# Designing a minibinder for UNUSUAL FLORAL ORGANS

The surface this binder covers is a stretch of strand edge flanked by loops, mixing exposed backbone, charged side chains and small nonpolar patches. It belongs to UNUSUAL FLORAL ORGANS, a plant protein involved in flower development, and the 69-residue binder lays two helices across it. All structures and binding effects described here are computed, so however plausible they look, none has been measured.

Target sequence: MVHVEGRFYCMNYSPFSVLGYDISINQWSKIQAPMRRFLRSPSLVESRGKLLLVAAVEKSKLNVPRSLRLWALQECGSMWVEIERMPQQLYNQFAEVESGHGFNCVAHGEFVVILIKGSDKALLLDFIGKRWVWIPACPYINNGGCGGRREDGVDELHGFAYEPRLAIPITALLEQLTLPFNSFTA

Starting binder sequence: SREEIREIIRELDEAIERLQDILNRRFERDERLMKAGKIPPRIERIIDRLEEILDELQYARNIAVRALQ

Predicted complex (target, then binder):
Amino acid sequence: MVHVEGRFYCMNYSPFSVLGYDISINQWSKIQAPMRRFLRSPSLVESRGKLLLVAAVEKSKLNVPRSLRLWALQECGSMWVEIERMPQQLYNQFAEVESGHGFNCVAHGEFVVILIKGSDKALLLDFIGKRWVWIPACPYINNGGCGGRREDGVDELHGFAYEPRLAIPITALLEQLTLPFNSFTA
Amino acid sequence: SREEIREIIRELDEAIERLQDILNRRFERDERLMKAGKIPPRIERIIDRLEEILDELQYARNIAVRALQ
Repeated sequence: MVHVEGRFYCMNYSPFSVLGYDISINQWSKIQAPMRRFLRSPSLVESRGKLLLVAAVEKSKLNVPRSLRLWALQECGSMWVEIERMPQQLYNQFAEVESGHGFNCVAHGEFVVILIKGSDKALLLDFIGKRWVWIPACPYINNGGCGGRREDGVDELHGFAYEPRLAIPITALLEQLTLPFNSFTA
Repeated sequence: SREEIREIIRELDEAIERLQDILNRRFERDERLMKAGKIPPRIERIIDRLEEILDELQYARNIAVRALQ
């Protein structure tokens, strides 16, 4: 569950939608997601006071490019604007590494980290600077048991205290951003 | 000019908002039809085409925003 300016947001999967709870009026609301029938590995994150939805778009029966997209919920509470789309060449590399296993996202400020399940690889996005960077393997999570429980880690691990372990790597990665490595620009 | 690009973004935002509203209303109707039976294939094709148009508008908006930088 993600908190943004007095509202909590979570995902509902039957069918996919975003649920919002406004603390001040004690009310739930249902928010339709963009491309909701075609999302894979959706994540909600907070960044710079906004709710972001991060997901891959599947080429099921739609004639749209497959890519990883970021949408921001607008202040009206019902409109989504796409703020970033992974460049196609990078997406081809990403898809090969990800291999259908899925991914998770965490955010801090203008940065989004995309954590690939079953891999020690991750991507860093600076969505203000429009820059994507492959992150070096973190030695502290390469044993498979450190950052991810393999059990049916139920929602108590989704976007919660599971993140304190990820927050440590995120802090280290943010400090490494001052050291150039492989990067893509749009 | 930069002012022309800003106007294009405003027009795209209006179109995106209107199309998302249309899709949201149809999805609410279609959910009810699914609970009562199956959604007609022609309605599903219309929804799919609107989703494709919306994706193109979002991409165009992204290009326009990048041009302001």

Each candidate is made from, and compared with, the parent sequence, meaning the best design up to that point. Substitutions always refer to the binder.

## Charged and nonpolar contacts along both helices

What does D55M+R66Y do to the second helix? The candidate ranks far worse, with no reliable placement on the target. Binder D55 forms salt bridges with target R69 and R85, which methionine cannot replace, while binder R66 only grazes the target. Losing the acid is the likelier cause, though the substitutions are not tested separately.

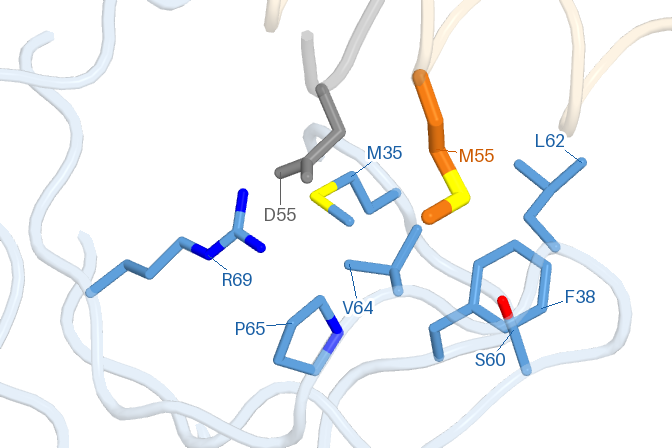
D55M near target V64 and R69, with the old side chain in gray, the new one in orange and target residues in blue. The close-ups each come from a single predicted structure, whose polar contacts are dashed; the text follows the consensus of the predictions, so the two can differ.

How does E31R+E51A fare, with one substitution in each helix? Predicted binding is much weaker, and the pose becomes uncertain. Arginine puts a positive charge where binder E31 pairs with target K30, and alanine removes most of the side chain that rests on target L62. Either could be responsible.

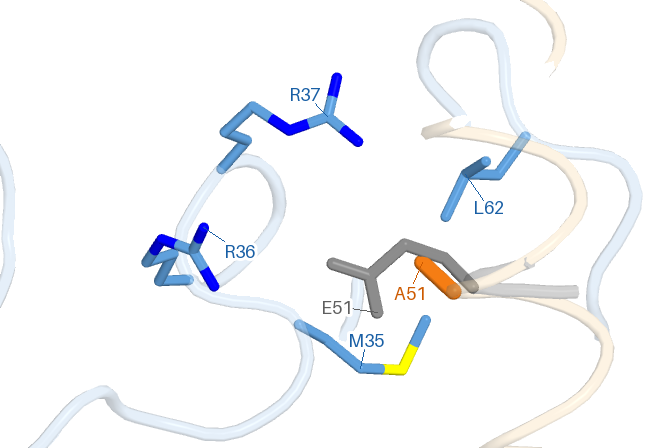
E51A, laid onto the earlier design's pose, near target R37 and L62.

What comes of E17Y+R61P? The result is a large predicted loss, without a trustworthy complex. In the parent sequence, binder E17 lies against target M79 and binder R61 against target V81. Proline lacks the backbone NH that a helix needs, so it is the more obvious suspect, but tyrosine's share is unknown.

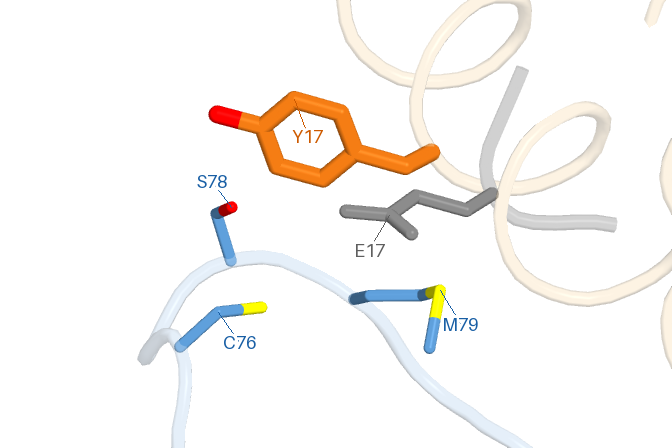
E17Y beside target S78 and M79.

## The strand edge and its neighbors

Can isoleucine stand in for glutamine, as Q58I? The substitution is computed to be highly unfavorable, and the binder finds no dependable pose. Binder Q58 hydrogen-bonds to the backbone of target W80 and E82 while lying against V81. A hydrocarbon side chain cannot make those bonds and probably leaves the polar strand edge unsatisfied.

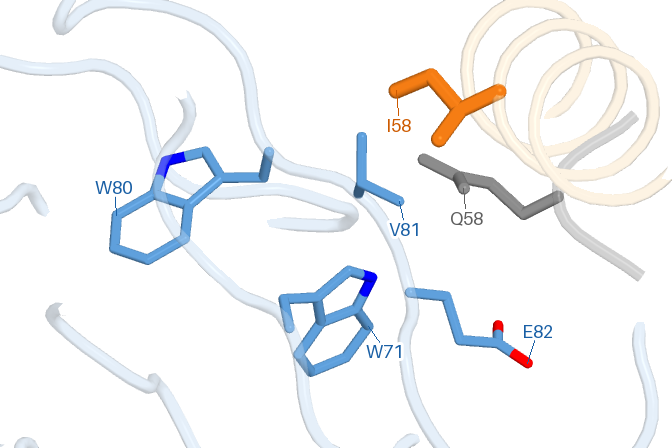
Q58I with target W71, W80, V81 and E82.

What about D13E in the first helix? The ranking is essentially unchanged, and the parent sequence stays. Both acids merely brush target M79, so the extra methylene appears to make little difference at this rim position.

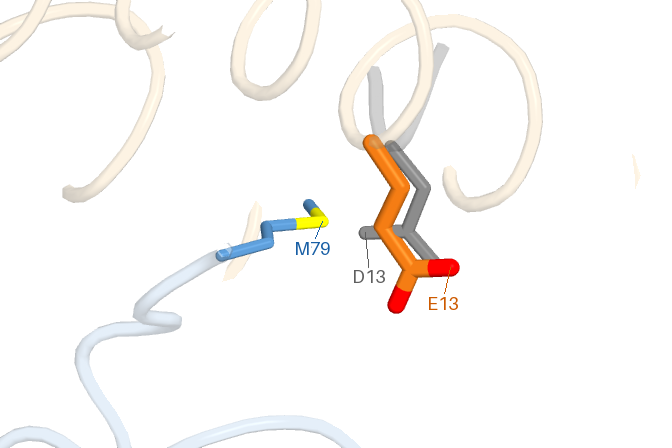
D13E next to target M79.

How does the shorter amide of Q58N compare? The modelled interface deteriorates sharply. Asparagine still touches target E82 but makes neither backbone hydrogen bond. Elsewhere, binder I16 and E51 lose their contacts with target M79 and L62, although binder D55 gains a backbone hydrogen bond to target R85. Together with Q58I, this suggests that the site needs both an amide and glutamine's reach.

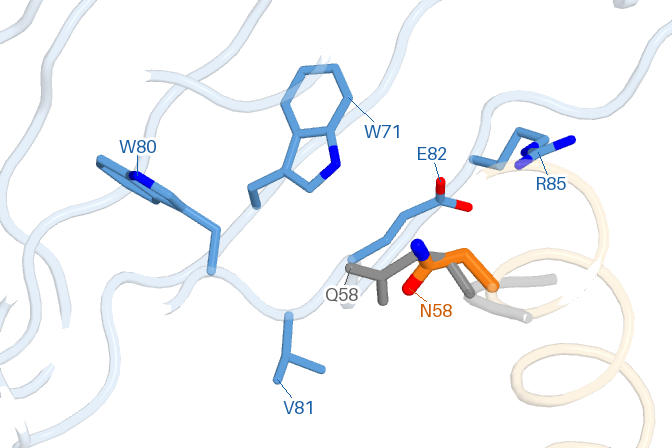
Q58N with target W80, V81, E82 and R85.

## The loops and the central groove

What happens when E51F adds an aromatic ring to the second helix? It ranks far worse, and no convincing complex emerges. Binder E51 leans on target L62, which might seem to invite a nonpolar partner. That contact alone does not explain the result, though a rigid ring may fit poorly where a flexible acid sits near the target's arginine-bearing loop.

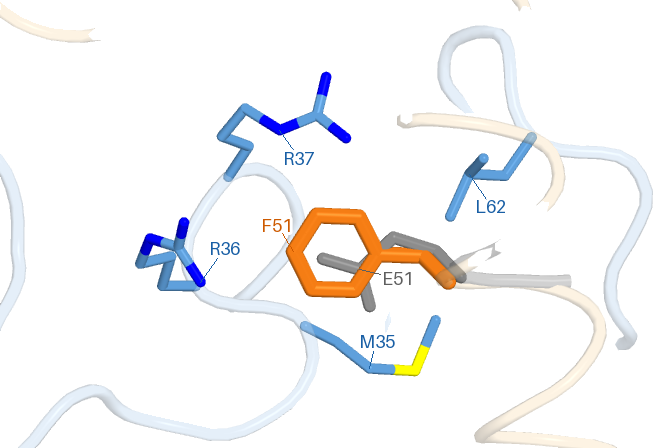
E51F, laid onto the earlier design's pose, near target M35, R36, R37 and L62.

Where does I16W+E51W+R66V land? Predicted binding is far weaker, with the binder's position unresolved. Tryptophans replace the side chains touching target M79 and L62, and valine replaces an arginine that makes only glancing contact. A second aromatic at binder position 51 agrees with the E51F result, but three simultaneous changes prevent assigning blame.

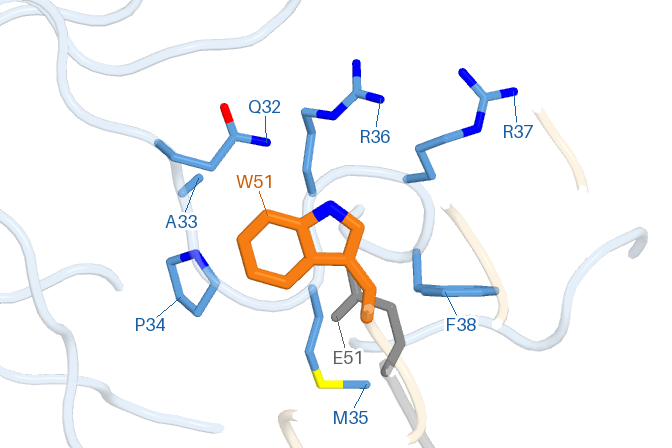
E51W beside the target segment from Q32 to F38.

How does the first helix take L23Y+F27W+E28K? This combination is computed to be very unfavorable. Binder Y23 gains a hydrogen bond to target R36, and W27 gains one to target Q32 while trading contact with P15 for K30. Binder K28 has no lasting target contact. The added bonds do not account for the outcome; one possibility is that lysine is unwelcome near target K30.

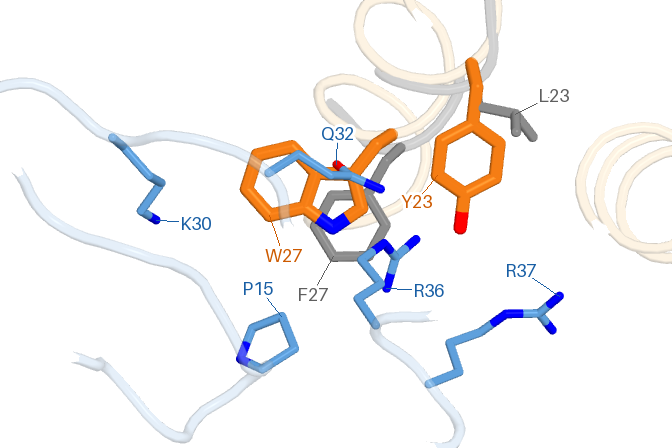
F27W and L23Y with target P15, K30, Q32 and R36.

What is the effect of Q58R+Y59E, at adjacent positions in the second helix? The candidate ranks much worse and cannot be placed with confidence. Glutamate could in principle pair with target R85, against which binder Y59 rests. However, arginine removes the glutamine that bonds to the strand edge, and the single substitutions at binder position 58 suggest that this could be enough to explain the loss.

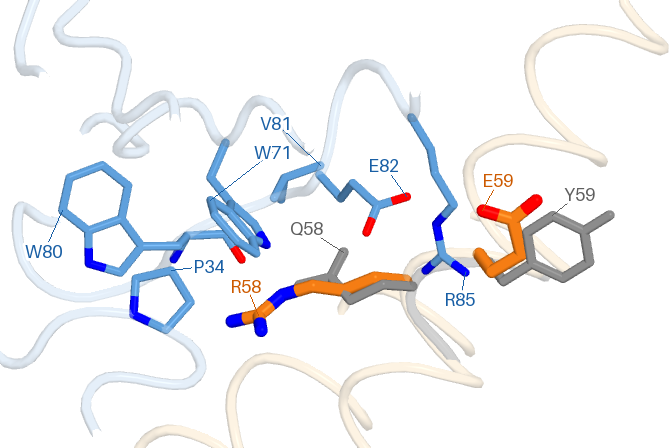
Q58R and Y59E, laid onto the earlier design's pose, near target W80, V81, E82 and R85.

What does the spread-out set L23Y+R61A+R66T do? It brings a heavy predicted loss and no settled pose. Binder L23 and R66 hardly meet the target, whereas R61 covers target V81. Trimming that arginine to alanine is a plausible cause, although L23Y also appears in another poorly ranked candidate.

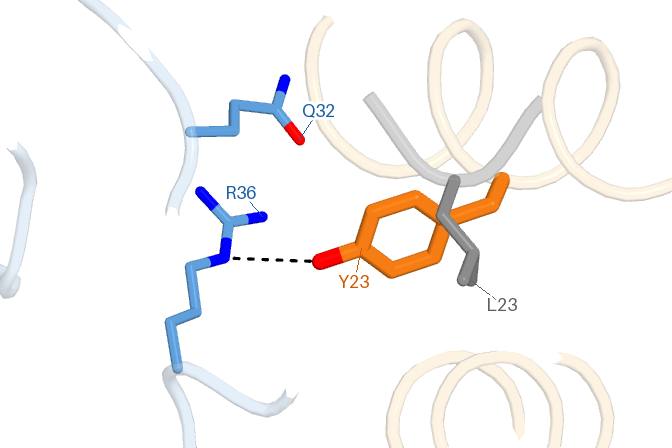
L23Y near target Q32 and R36.

## The basic loops and the far end of the strand

Does it matter if E31Q swaps an acid for its amide? Yes, predicted binding is much weaker. Binder E31 touches target P15 and forms a salt bridge with K30, but glutamine only skims K30. The bridge from binder E44 to target K61 also disappears. Since the two side chains are nearly the same size, the negative charge seems to be what counts.

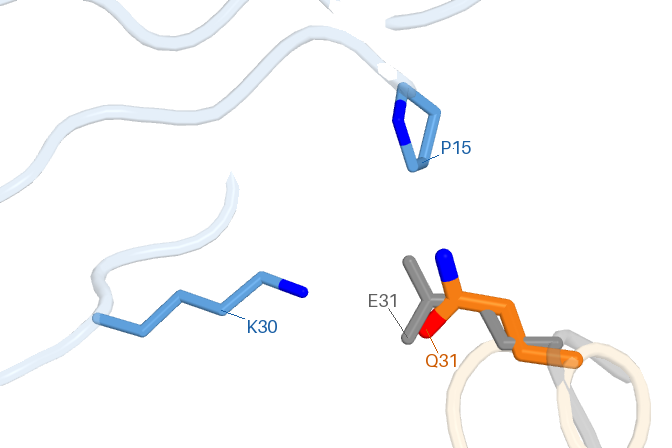
E31Q with target P15 and K30.

How does E17F+D48N turn out? The modelled interface improves, and this candidate becomes the parent sequence. Binder F17 keeps the contact with target M79, now through a nonpolar ring that suits methionine. Binder N48 still touches target L62 and meets R37 with a hydrogen bond instead of a salt bridge. Binder E44 picks up a bridge to R37, perhaps compensating, and D55 adds a backbone hydrogen bond to target R85. Neither substitution can be credited alone.

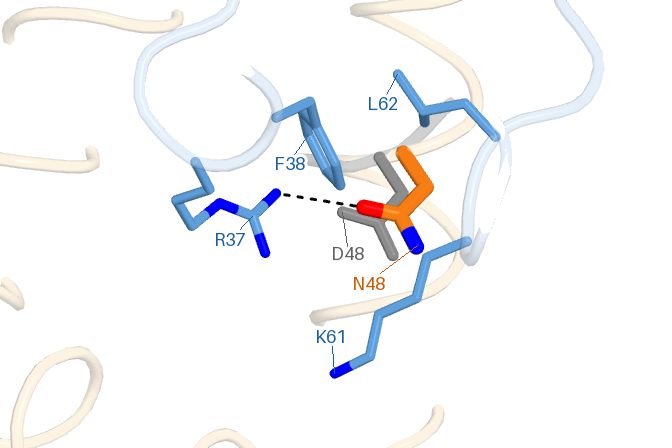
D48N with target R37, F38, K61 and L62.

What follows from F27N+M34V+N62L? It ranks better, and all three substitutions are carried forward. Binder N62 only brushes the strand in this parent sequence, whereas leucine settles against target I83 and E84, plausibly burying more nonpolar surface. Binder N27 keeps contact with target R36 but gives up P15 and Q32, and position 34, in the binder's loop, stays clear of the target. Binder Q69 gains a hydrogen bond to target K130, while those from binder N24 and the D55 backbone are lost. The leucine is an attractive explanation, but it is not isolated.

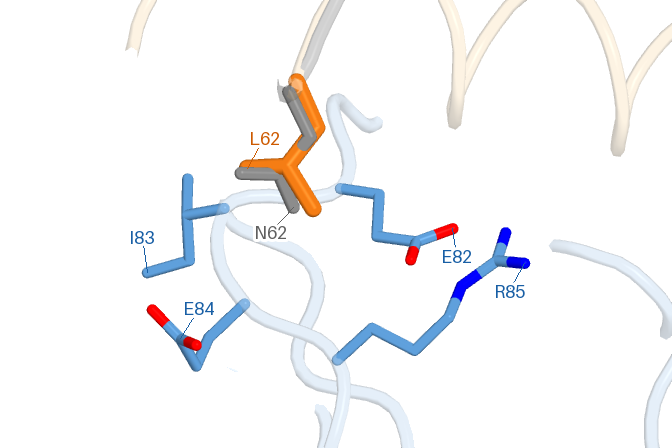
N62L with target E82, I83, E84 and R85.

How does E31P+Y59D+L62F compare with this parent sequence? Predicted binding is substantially weaker. Binder D59 adds a salt bridge to target R85, and F62 retains the contacts with target I83 and E84. Proline, however, loses the hold on target P15 and K30, and binder R66 loses its bridge to target E84. Given E31Q, removing the acid at binder position 31 probably contributes.

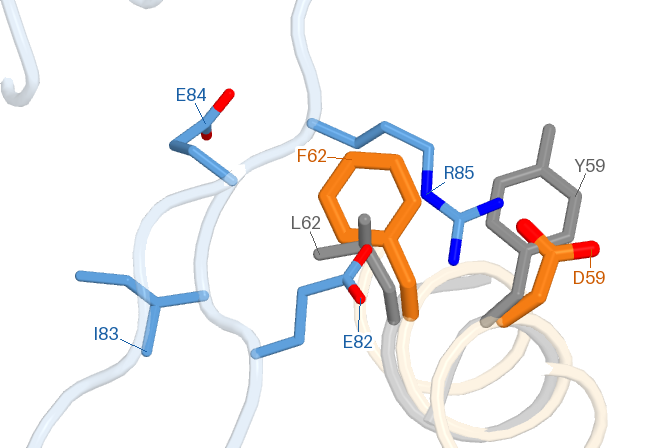
L62F and Y59D with target E82, I83, E84 and R85.

What does K35L+I39T+N48Q change? It ranks about level, so the parent sequence is kept. Binder loop positions 35 and 39 make no persistent target contact before or after. Binder Q48 only grazes target K61 and L62, where asparagine rests on L62. New contacts from binder N27, D30 and I43 to target R37 may offset that looser fit.

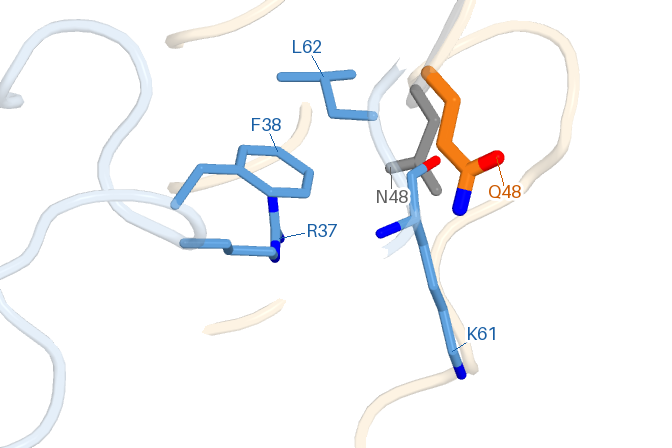
N48Q with target R37, F38, K61 and L62.

What if R61G removes a side chain from the second helix? The predicted loss is large, and no reliable pose remains. Glycine cannot cover target V81 as the long stem of binder R61 does, and it also tends to destabilize helices. The proline and alanine candidates lose the same stem, which supports a role for that contact.

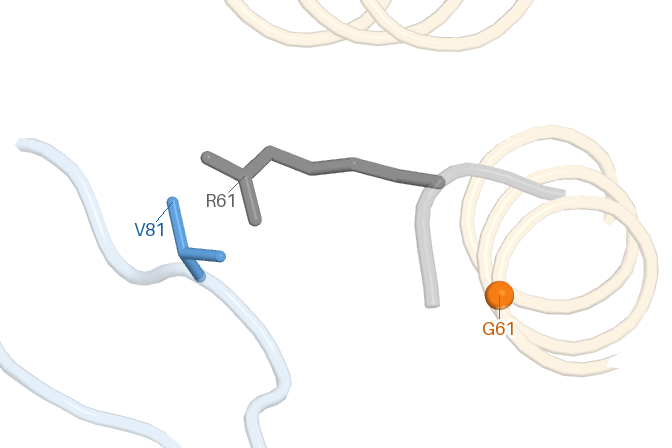
R61G, laid onto the earlier design's pose, beside target V81.

What happens when E31D shortens the acid? The substitution is computed to be favorable and is kept. Aspartate gives up contact with target P15, but keeps the salt bridge to K30, adds another to R36 and hydrogen-bonds to Q32. Nearby, binder N27 bonds to target R36, and binder E28 engages target K30 and Q32. The shorter side chain appears to place its charge better among these polar partners.

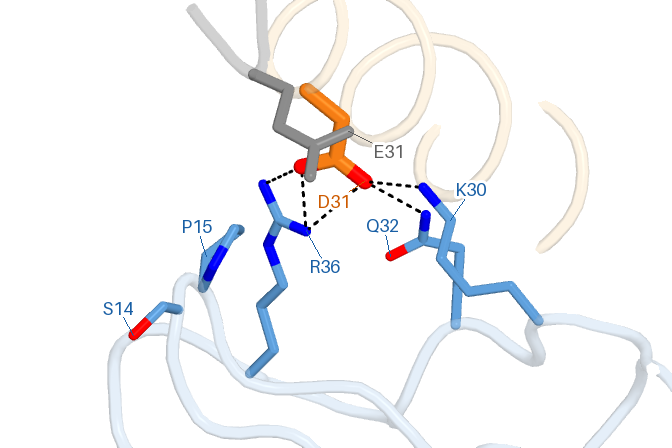
E31D with target P15, K30, Q32 and R36.

## The complex as a whole

The best design carries E17F+F27N+E31D+M34V+D48N+N62L. It ranks far better than the starting binder, and its interface is predicted with confidence.

Final binder sequence: SREEIREIIRELDEAIFRLQDILNRRNERDDRLVKAGKIPPRIERIINRLEEILDELQYARLIAVRALQ

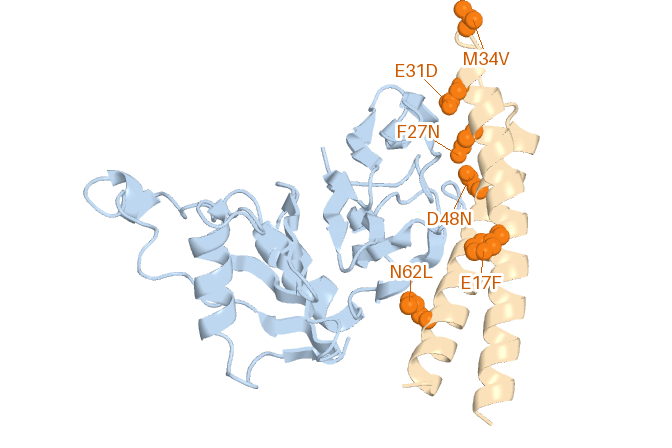
The final complex, with the target in pale blue, the binder in pale orange and side chains that differ from the start as orange spheres.

## What this target wants from a binder

The predictions favor glutamine at binder position 58, long enough to hydrogen-bond to the backbone of target W80 and E82, and an acid at position 31, preferably aspartate, facing target K30 and R36. They also favor keeping binder R61 over target V81 and E51 against target L62. These four positions have support from single substitutions.

With less direct evidence, the models favor an acid at binder position 55 for target R69 and R85, phenylalanine at 17 against target M79, and leucine at 62 against target I83. Asparagines at binder positions 27 and 48 accompany predicted gains and bond to target R36 and R37, respectively.

The changes to avoid, by these predictions, are removing the charge at binder position 31, replacing Q58, stripping the side chain from 61 and putting an aromatic ring at 51. Binder position 13 and loop positions 35 and 39 appear more tolerant. An added hydrogen bond or salt bridge does not ensure a predicted gain, especially when an established contact is lost with it.